A phenylalanine on a short strand, flanked by two loops that each carry a glycine and a proline, marks the site we are studying on L-ectoine synthase. The binder is an 89-residue minibinder that lays two helices across this surface. All structures here are computed, and every verdict on binding comes from prediction rather than measurement.

Target sequence: MIVKTKEEVVGTPREIFAPNGHWISRRYLLAGEGMGFSFHETIILAGTKTHIHYQNHLEAVFCVQGRGEVELIPSGERFLIEEGVMYALDKHDEHYLSASEEMRLICVFNPPLQGNEVHDEKGVYPLKKGQ

Starting binder: NEDEEESDEGLSPEEKLRKKLRKAVTNFANGAAQRFQLFGEILQSARDKAGSDPAEALQDLKTLARNVRYFLDAVVIFVRHIPKIIAAQ

Predicted structure:
């Protein structure tokens, strides 16, 4: 049984602030918990746009609150993201994620993240040896 | 990885508590130092844009304000959590 409160995550190494200040990641489950996936709460700040391409992970995302948009690359196809919408990057889909209102997202990654990953300029989370 | 540096083997309950508190405070302080550096960078970005693109500079200031608010929330949560760690012993 694993239970983690926000007090065990917020203000710890499990809380990562984006290098540009555009998002905050709260990482409740990571590779070290042994679940086979990681589980994150991510806050996307209003008025931001992030280029994302998770080449080493599949991700499912559920919007708990807020409003934004996913724009696929290269097609330019757009999807409205708002409360109750789920999207999944089942093909390692390269995209932009933008927020017109601050979004709170639940994110699940397979394989799991190690713990301190941030997007690089190309939106890649590195895969650790031994995954 | 917060548990990987040293074993708890042979430690008294008081030694385990002290080790846990030291780790929590050190991690928080290191993260806070990184947050202040980020705040300075966002502020500098707004200053650089203020003359040429004031709307974009304003967006940077809004981003700064939200980052400061989330950091302040983290401070409050951390300060409230320490007594719970002590009481759990």
């Amino acid at each position: 049984m694993i239970v983690k409160t926000k007090e065990e995550v917020v203000g710890t190494p499990r809380e990562i602030f984006a290098p540009n200040g555009h998002w905050i990641s709260r990482r409740y489950l990571l590779a070290g918990e042994g679940m086979g996936f990681s589980f994150h709460e991510t806050i996307i700040l209003a008025g931001t746009k992030t280029h994302i391409h998770y080449q080493n992970h599949l991700e499912a995302v559920f919007c708990v609150q807020g409003r934004g948009e996913v724009e696929l690359i290269p097609s330019g196809e757009r999807f409205l993201i708002e409360e109750g919408v789920m999207y999944a990057l089942d093909k390692h889909d390269e995209h932009y994620l933008s927020a017109s209102e601050e979004m709170r997202l639940i994110c699940v990654f397979n394989p799991p993240l190690q713990g301190n990953e941030v997007h690089d300029e190309k939106g890649v989370y590195p895969l650790k040896k031994g995954q | 990885n917060e548990d990987e540096e040293e074993s708890d083997e042979g430690l008294s309950p008081e030694e385990k508590l002290r080790k846990k508190l030291r780790k929590a405070v050190t991690n928080f302080a290191n993260g806070a130092a990184q947050r202040f550096q980020l705040f300075g960078e966002i502020l500098q970005s707004a200053r650089d844009k203020a003359g040429s693109d004031p709307a974009e500079a304003l967006q940077d200031l809004k981003t700064l304000a939200r980052n400061v608010r989330y950091f302040l929330d983290a401070v409050v949560i951390f300060v409230r959590h320490i007594p719970k760690i002590i009481a759990a012993q």

At the start, the binder's first helix runs past target Gly11, Pro13, Phe17 and Gly21. Its second helix stretches from target Ala46, past Leu45, Ile24 and Glu102, to Lys6 and Glu7. Each trial mutates the running best and is compared with it. Mutated residues always belong to the binder.

## Trial 1: Both helices

We begin with R35V, E41F, I77W and K84Y. Arg35 rests on target Phe17, and Ile77 on target Lys6, Glu7 and Val10. Glu41 and Lys84 only graze target Pro19 and Glu7, respectively. The set is predicted to destabilize the complex greatly. No reliable binding arrangement emerges, so we cannot trace the damage to any one mutation.

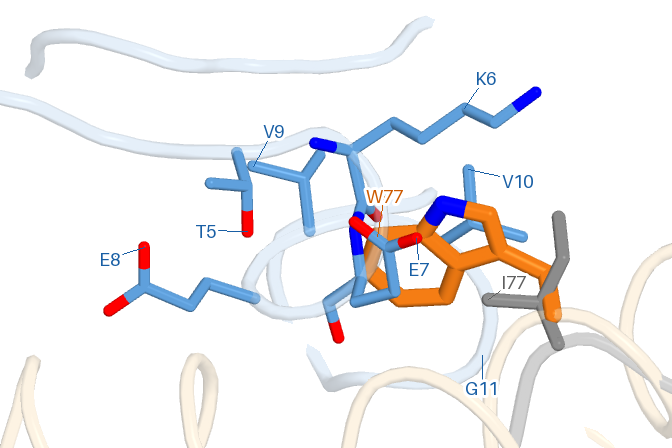
I77W near target Lys6, Glu7 and Val10, with the variant laid onto the earlier pose (old side chain gray, new orange, target residues blue). Each close-up shows one of several predicted models, with close polar atoms joined by dashes; the text follows the consensus of the predictions, so the two can differ.

## Trial 2: Position 74

A74P replaces a second-helix alanine that brushes target Val10, Gly11 and Glu15. The prediction is a severe destabilization, with no dependable pose. Proline cannot donate a backbone hydrogen bond, so it probably distorts the helix.

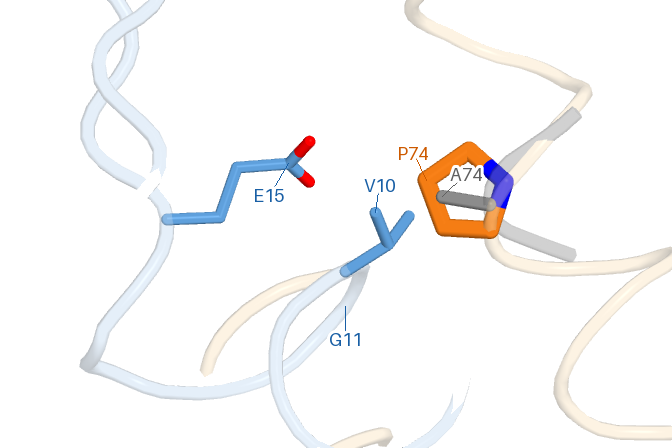
A74P beside target Val10, Gly11 and Glu15.

## Trial 3: Around target Gly21

Next come Q34K, L38P, G40A and N67L. Leu38 and Asn67 both touch target Gly21, and Asn67 hydrogen-bonds to its backbone; Gln34 and Gly40 have no lasting contacts. Together they are predicted to destabilize the complex. Leu67 reaches a hydrophobic patch formed by target Phe17, Ile24 and Leu45, and Pro38 meets target Pro19. However, the Gly21 hydrogen bond is lost, as is one from binder Gln59 to target Ala46. Another helical proline may add to the cost.

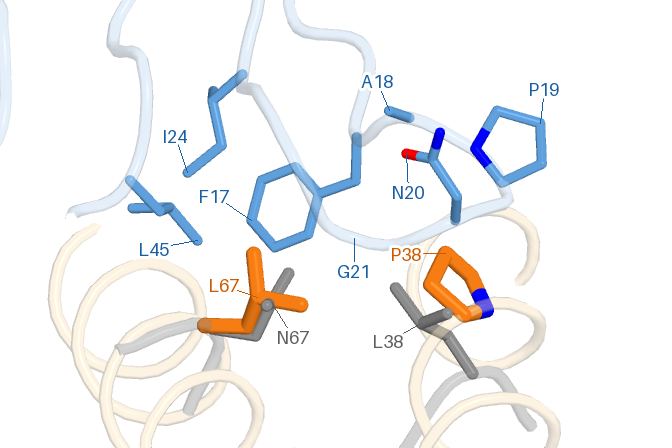
N67L and L38P near target Phe17, Pro19, Gly21, Ile24 and Leu45.

## Trial 4: Position 67

N67F alone removes the asparagine bonded to target Gly21. This is predicted to destabilize the complex. The ring covers target Phe17, Gly21, Ile24 and Leu45, but the binder moves and its Gln59 lets go of target Ala46. The added packing apparently fails to repay two lost hydrogen bonds.

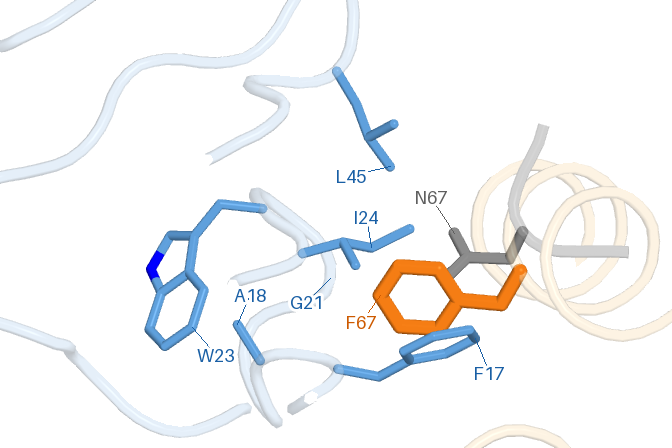
N67F among target Phe17, Gly21, Ile24 and Leu45.

## Trial 5: Positions 27, 28 and 77

N27L, F28S and I77M alter residues that touch target Pro13, Gly11 and the Lys6–Val10 stretch, respectively. A less stable complex is predicted. The binder repositions, Leu27 and Ser28 disengage, and Met77 keeps target Glu7 and Val10. Losing the first helix's hold on this loop is a plausible cause.

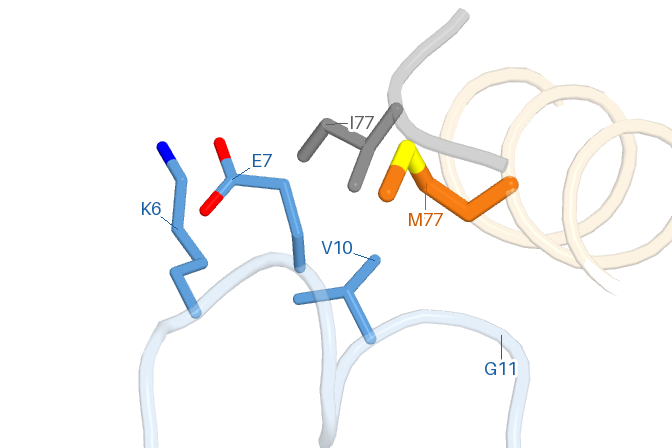
I77M beside target Lys6, Glu7 and Val10.

## Trial 6: Binder position 17

L17F changes a first-helix leucine with no regular contact with the target. It is predicted to stabilize the complex and joins the running best. The new ring also stays off the target, although binder Phe71 now reaches target Phe17. Any effect is presumably indirect, perhaps through packing within the binder; the contacts do not settle it.

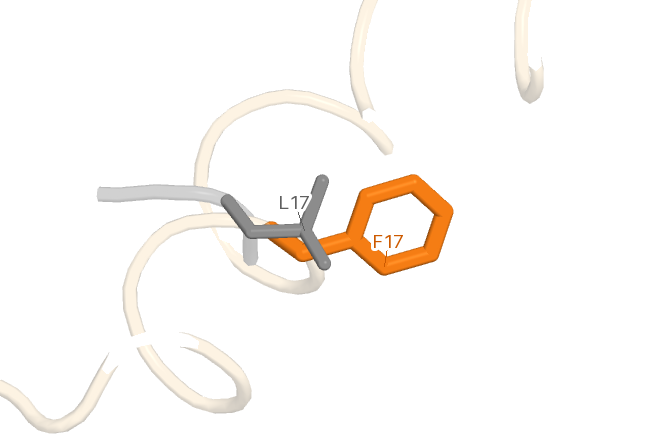
L17F on the binder, with no target residue close enough to draw.

## Trial 7: Around target Phe17

This trial combines R35N, L38F, Q59M and F71L. Arg35, Leu38 and Phe71 all touch target Phe17, while Arg35 and Gln59 hydrogen-bond to the backbones of target Glu15 and Ala46, respectively. Predicted stability falls sharply, and no trustworthy pose remains. Disturbing three neighbors of one ring at once may be too much.

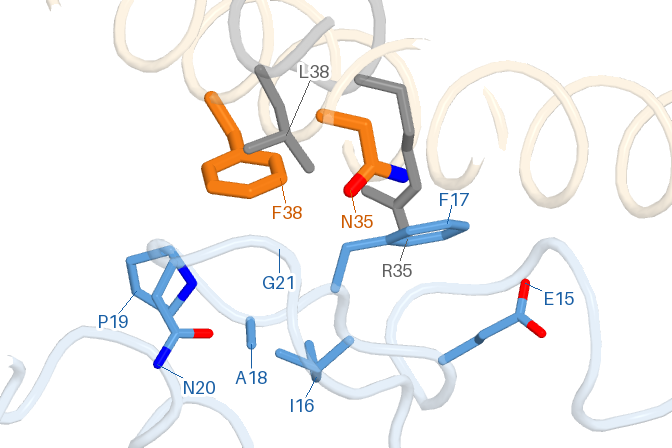
L38F and R35N near target Glu15, Phe17 and Pro19.

## Trial 8: Position 55

A55K swaps a second-helix alanine that sits clear of the target. The predicted stability is essentially unchanged, and the mutation is not kept. Lys55 finds no partner either, which likely explains the indifference.

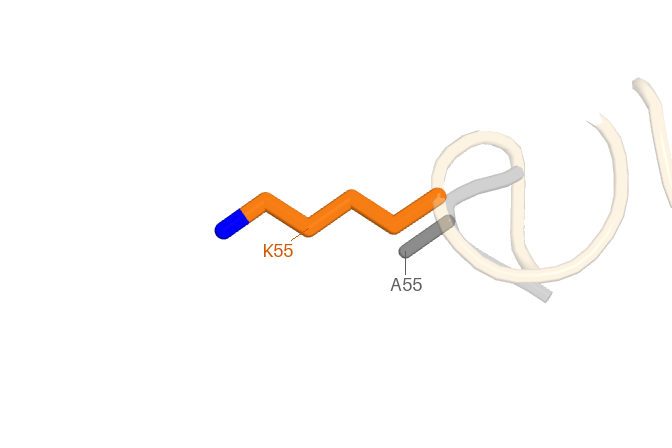
A55K, with no target residue close enough to draw.

## Trial 9: Position 67 with L17F present

N67F again replaces the asparagine bonded to target Gly21, now in the binder carrying L17F. Here it is predicted to destabilize the complex strongly. The ring finds the same patch, but the binder slides, separating its Phe28 from target Gly11 and its Gln59 from target Ala46. Accommodating the ring seems to cost contacts elsewhere.

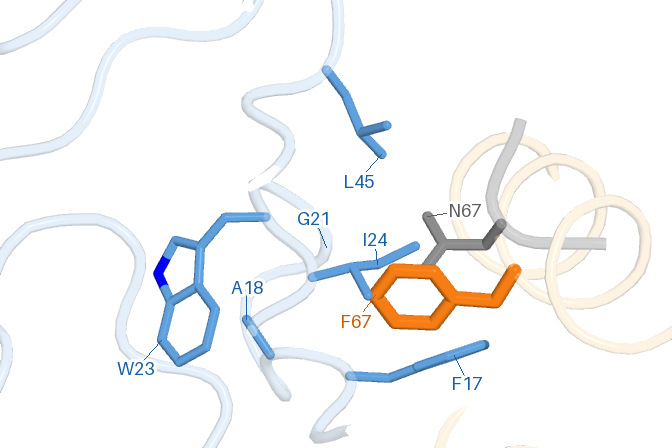
N67F against target Phe17, Gly21, Ile24 and Leu45.

## Trial 10: Positions 35, 55 and 67

Now R35K, A55K and N67F come together. Arg35 contacts target Glu15 and Phe17, Asn67 holds target Gly21, and Ala55 has no partner. The trio is predicted to stabilize the complex, and all three are carried forward.

In a shifted pose, Lys35 hydrogen-bonds to the backbones of target Thr12 and Glu15 while lying against Phe17. Phe67 covers the hydrophobic patch and target Ala18, and binder Phe39 also reaches target Phe17. Since A55K alone was neutral and N67F alone unfavorable, Lys35 may secure the pose that the ring requires. R35K is not tested alone, so this remains an inference.

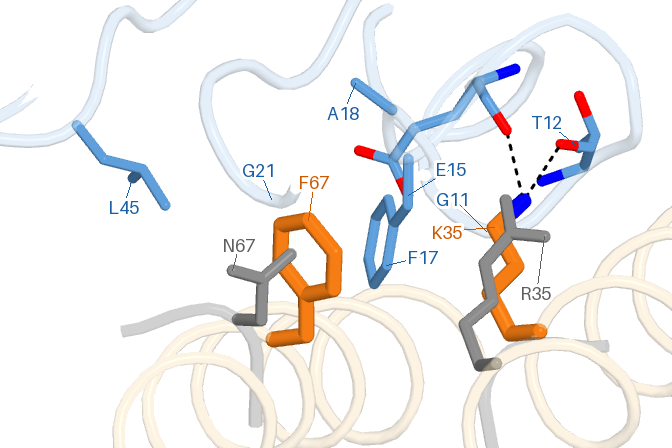
N67F and R35K with target Thr12, Glu15, Phe17, Gly21 and Leu45.

## Trial 11: Positions 27, 31, 39 and 71

The mutations are N27K, G31L, F39L and F71Q. Asn27 touches target Thr12, Gly31 skims the target's Gly11–Pro13 loop, and both phenylalanines contact target Phe17. A large destabilization is predicted. Lys27 and Leu39 lose contact, Gln71 stays beside target Phe17, and Leu31 presses against the loop. Binder Lys35 loses its bond to target Thr12. Crowding at the loop and the loss of two aromatic rings could both contribute.

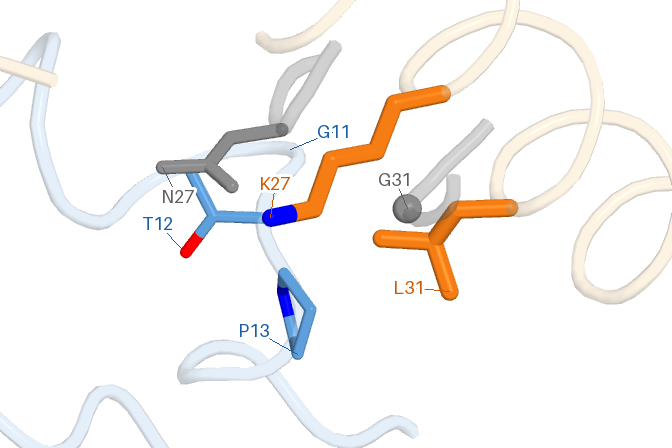
G31L and N27K beside target Gly11, Thr12 and Pro13.

## Trial 12: Positions 38, 76, 77 and 83

Consider L38V, V76A, I77M and P83I. Leu38 touches target Phe17 and Ile77 touches target Glu7 and Val10; the other two make no consistent contact. This combination is predicted to stabilize the complex, so all four enter the running best.

Val38 spans target Phe17, Ala18 and Pro19, and Met77 lies against target Lys6 and Val10. Binder Gln34 gains target Ile16 and a hydrogen bond to the Phe17 backbone, while binder Thr63 gains target Leu45. The shorter valine may let the helix sit closer, and removing a proline may steady the second helix, but neither effect is isolated.

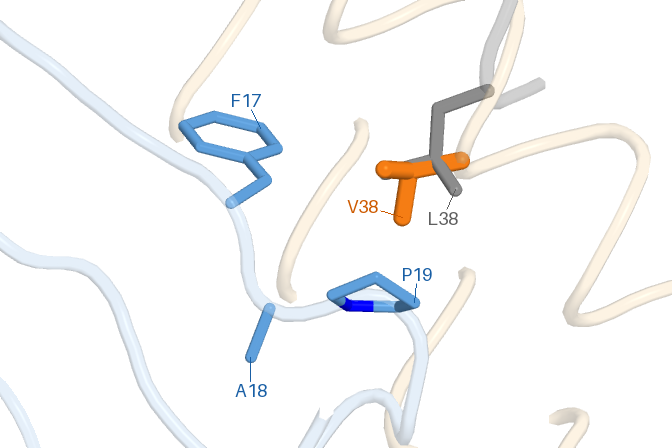
L38V beside target Phe17, Ala18 and Pro19.

## Trial 13: Positions 28, 66 and 77

Here we test F28H, R66L and M77F. Phe28 covers target Gly11, Arg66 touches target Leu45 and forms a salt bridge with Glu102, and Met77 meets target Lys6 and Val10. The complex is predicted to lose stability. His28 bonds to the backbone of target Glu7, which Phe77 also reaches. Leu66 retains target Leu45 but cannot make the salt bridge, a likely part of the cost.

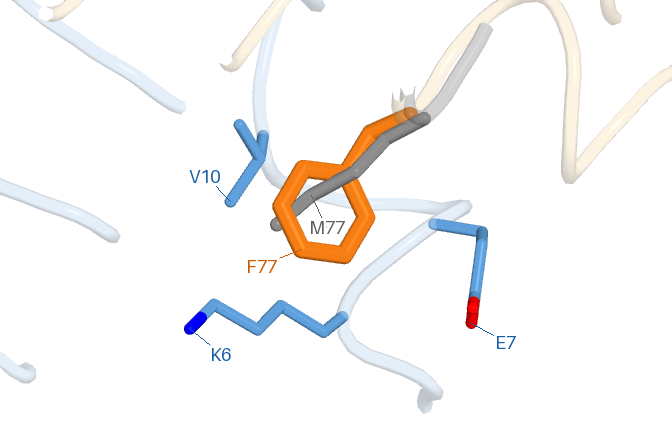
M77F beside target Lys6, Glu7 and Val10.

## Trial 14: Positions 17, 19, 59 and 70

F17L and K19R lie off the interface and come with Q59E and Y70R. Gln59 now only grazes the target's Ala46 loop, whereas Tyr70 contacts target Ile24 and Ile43 and hydrogen-bonds to Glu102. The set is predicted to destabilize the complex. Arg70 pairs with target Glu102, but binder Arg66 loses that partner. Arg70 also gives up target Ile43 and approaches the positive target Arg26. Repulsion may matter, as may undoing L17F.

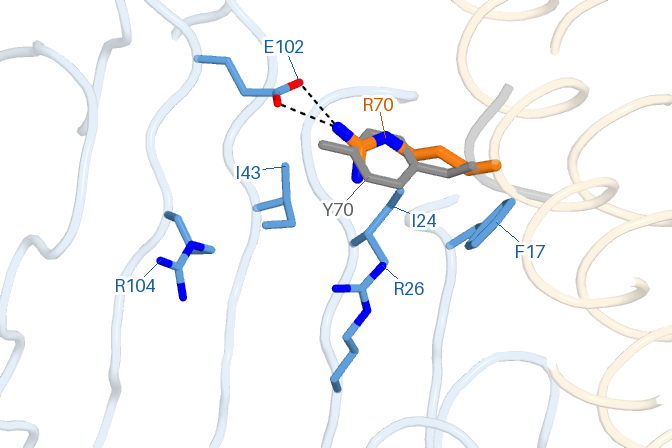
Y70R among target Ile24, Arg26, Ile43 and Glu102.

## Trial 15: Positions 38, 42, 77 and 80

V38M, I42N, M77Q and R80N follow. Val38 spans target Phe17 to Pro19, Ile42 touches target Gly21, Met77 meets target Lys6 and Val10, and Arg80 brushes target Glu7. Destabilization is the predicted result. Met38 keeps only target Phe17, both asparagines stand clear, and Gln77 adds target Glu7. Binder Gln34 loses its backbone hydrogen bond. Looser packing along the target's Ala18–Gly21 loop may be responsible.

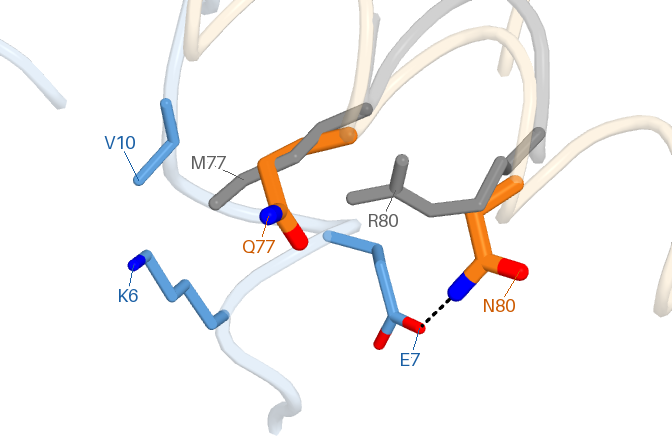
M77Q and R80N near target Lys6, Glu7 and Val10.

## Trial 16: Three rings and a glycine

F28M, G31I, F67L and F71L are made together. Phe28 and Gly31 face the target's Gly11 loop, Phe67 covers the hydrophobic patch including target Trp23, and Phe71 touches target Phe17. They are predicted to destabilize the complex severely. Both leucines keep target Phe17, but Leu67 misses Trp23 and Met28 only skims Gly11. Ile31 meets the loop, and binder Gln34 comes off the strand. As in trial 11, bulk at position 31 may hold the helix away, though lost rings again confound the reading.

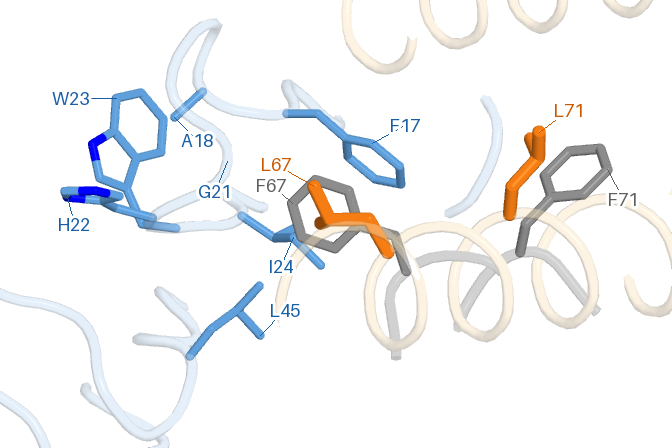
F67L and F71L near target Phe17, Trp23, Ile24 and Leu45.

## Trial 17: Position 35

K35Y removes the lysine that lies on target Phe17 and bonds to the backbones of Thr12 and Glu15. This single mutation is predicted to destabilize the complex greatly. Tyr35 still touches target Phe17 and hydrogen-bonds to Glu15, but both backbone bonds disappear, and binder Phe28 leaves target Gly11. A slender, flexible amine probably serves these backbone oxygens better than a rigid ring can.

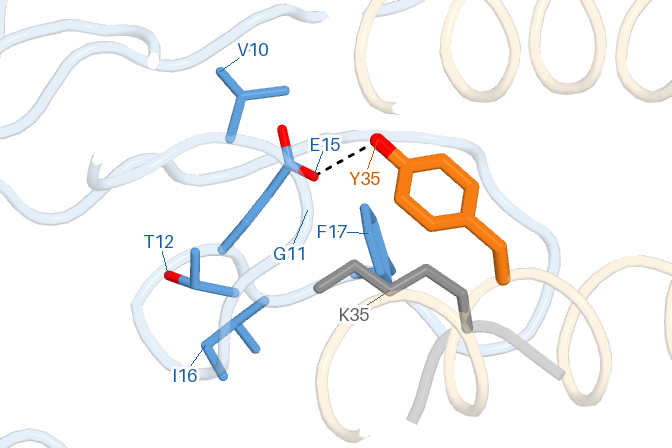
K35Y beside target Thr12, Glu15 and Phe17.

## Trial 18: Positions 32, 35, 67 and 74

Take A32L, K35R, F67M and A74L. Ala32 grazes target Gly11, Lys35 holds the backbone of target Thr12 and Glu15, Phe67 fills the hydrophobic patch, and Ala74 touches target Val10. The prediction is a much less stable complex. Arg35 keeps both backbone bonds and adds a salt bridge to target Glu15, and Leu74 gains neighbors. Yet Leu32 makes no contact, Met67 misses target Trp23, and binder Arg66 loses target Glu102. The larger residue at 74 may wedge the second helix out of place.

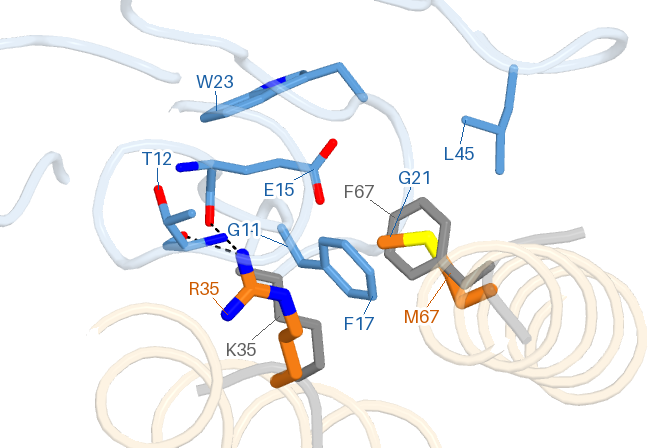
F67M and K35R with target Thr12, Glu15, Phe17, Trp23 and Leu45.

## What the target asks of a binder

The overall best is the design from trial 12, carrying L17F, R35K, L38V, A55K, N67F, V76A, I77M and P83I. It is predicted, with a confidently modelled interface, to form a far more stable complex than the starting binder.

Final binder: NEDEEESDEGLSPEEKFRKKLRKAVTNFANGAAQKFQVFGEILQSARDKAGSDPKEALQDLKTLARFVRYFLDAVAMFVRHIIKIIAAQ

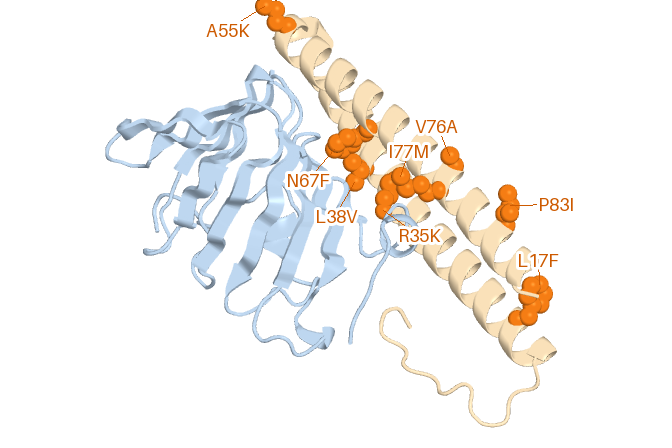
The final complex, with the target pale blue, the binder pale orange and side chains that differ from the start as orange spheres.

The predictions favor surrounding target Phe17 with nonpolar side chains: a compact valine at binder position 38 and aromatic rings at 39, 67 and 71. Phe67 extends this cover to target Trp23, Ile24 and Leu45, but is favored only in designs that also have Lys35. That lysine and binder Gln34 supply hydrogen bonds to exposed target backbone. At target Glu102, the predictions favor binder Arg66 for charge and Tyr70 for a hydrogen bond with packing. Binder Phe28, Ile42 and Met77 add nonpolar contacts at the edges.

They disfavor proline within the contacting helices, tyrosine at 35 and, less certainly, bulk at 31 or 74 or a positive charge at 70. Many of these preferences rest on grouped mutations, so treat them as hypotheses about side chains that work together.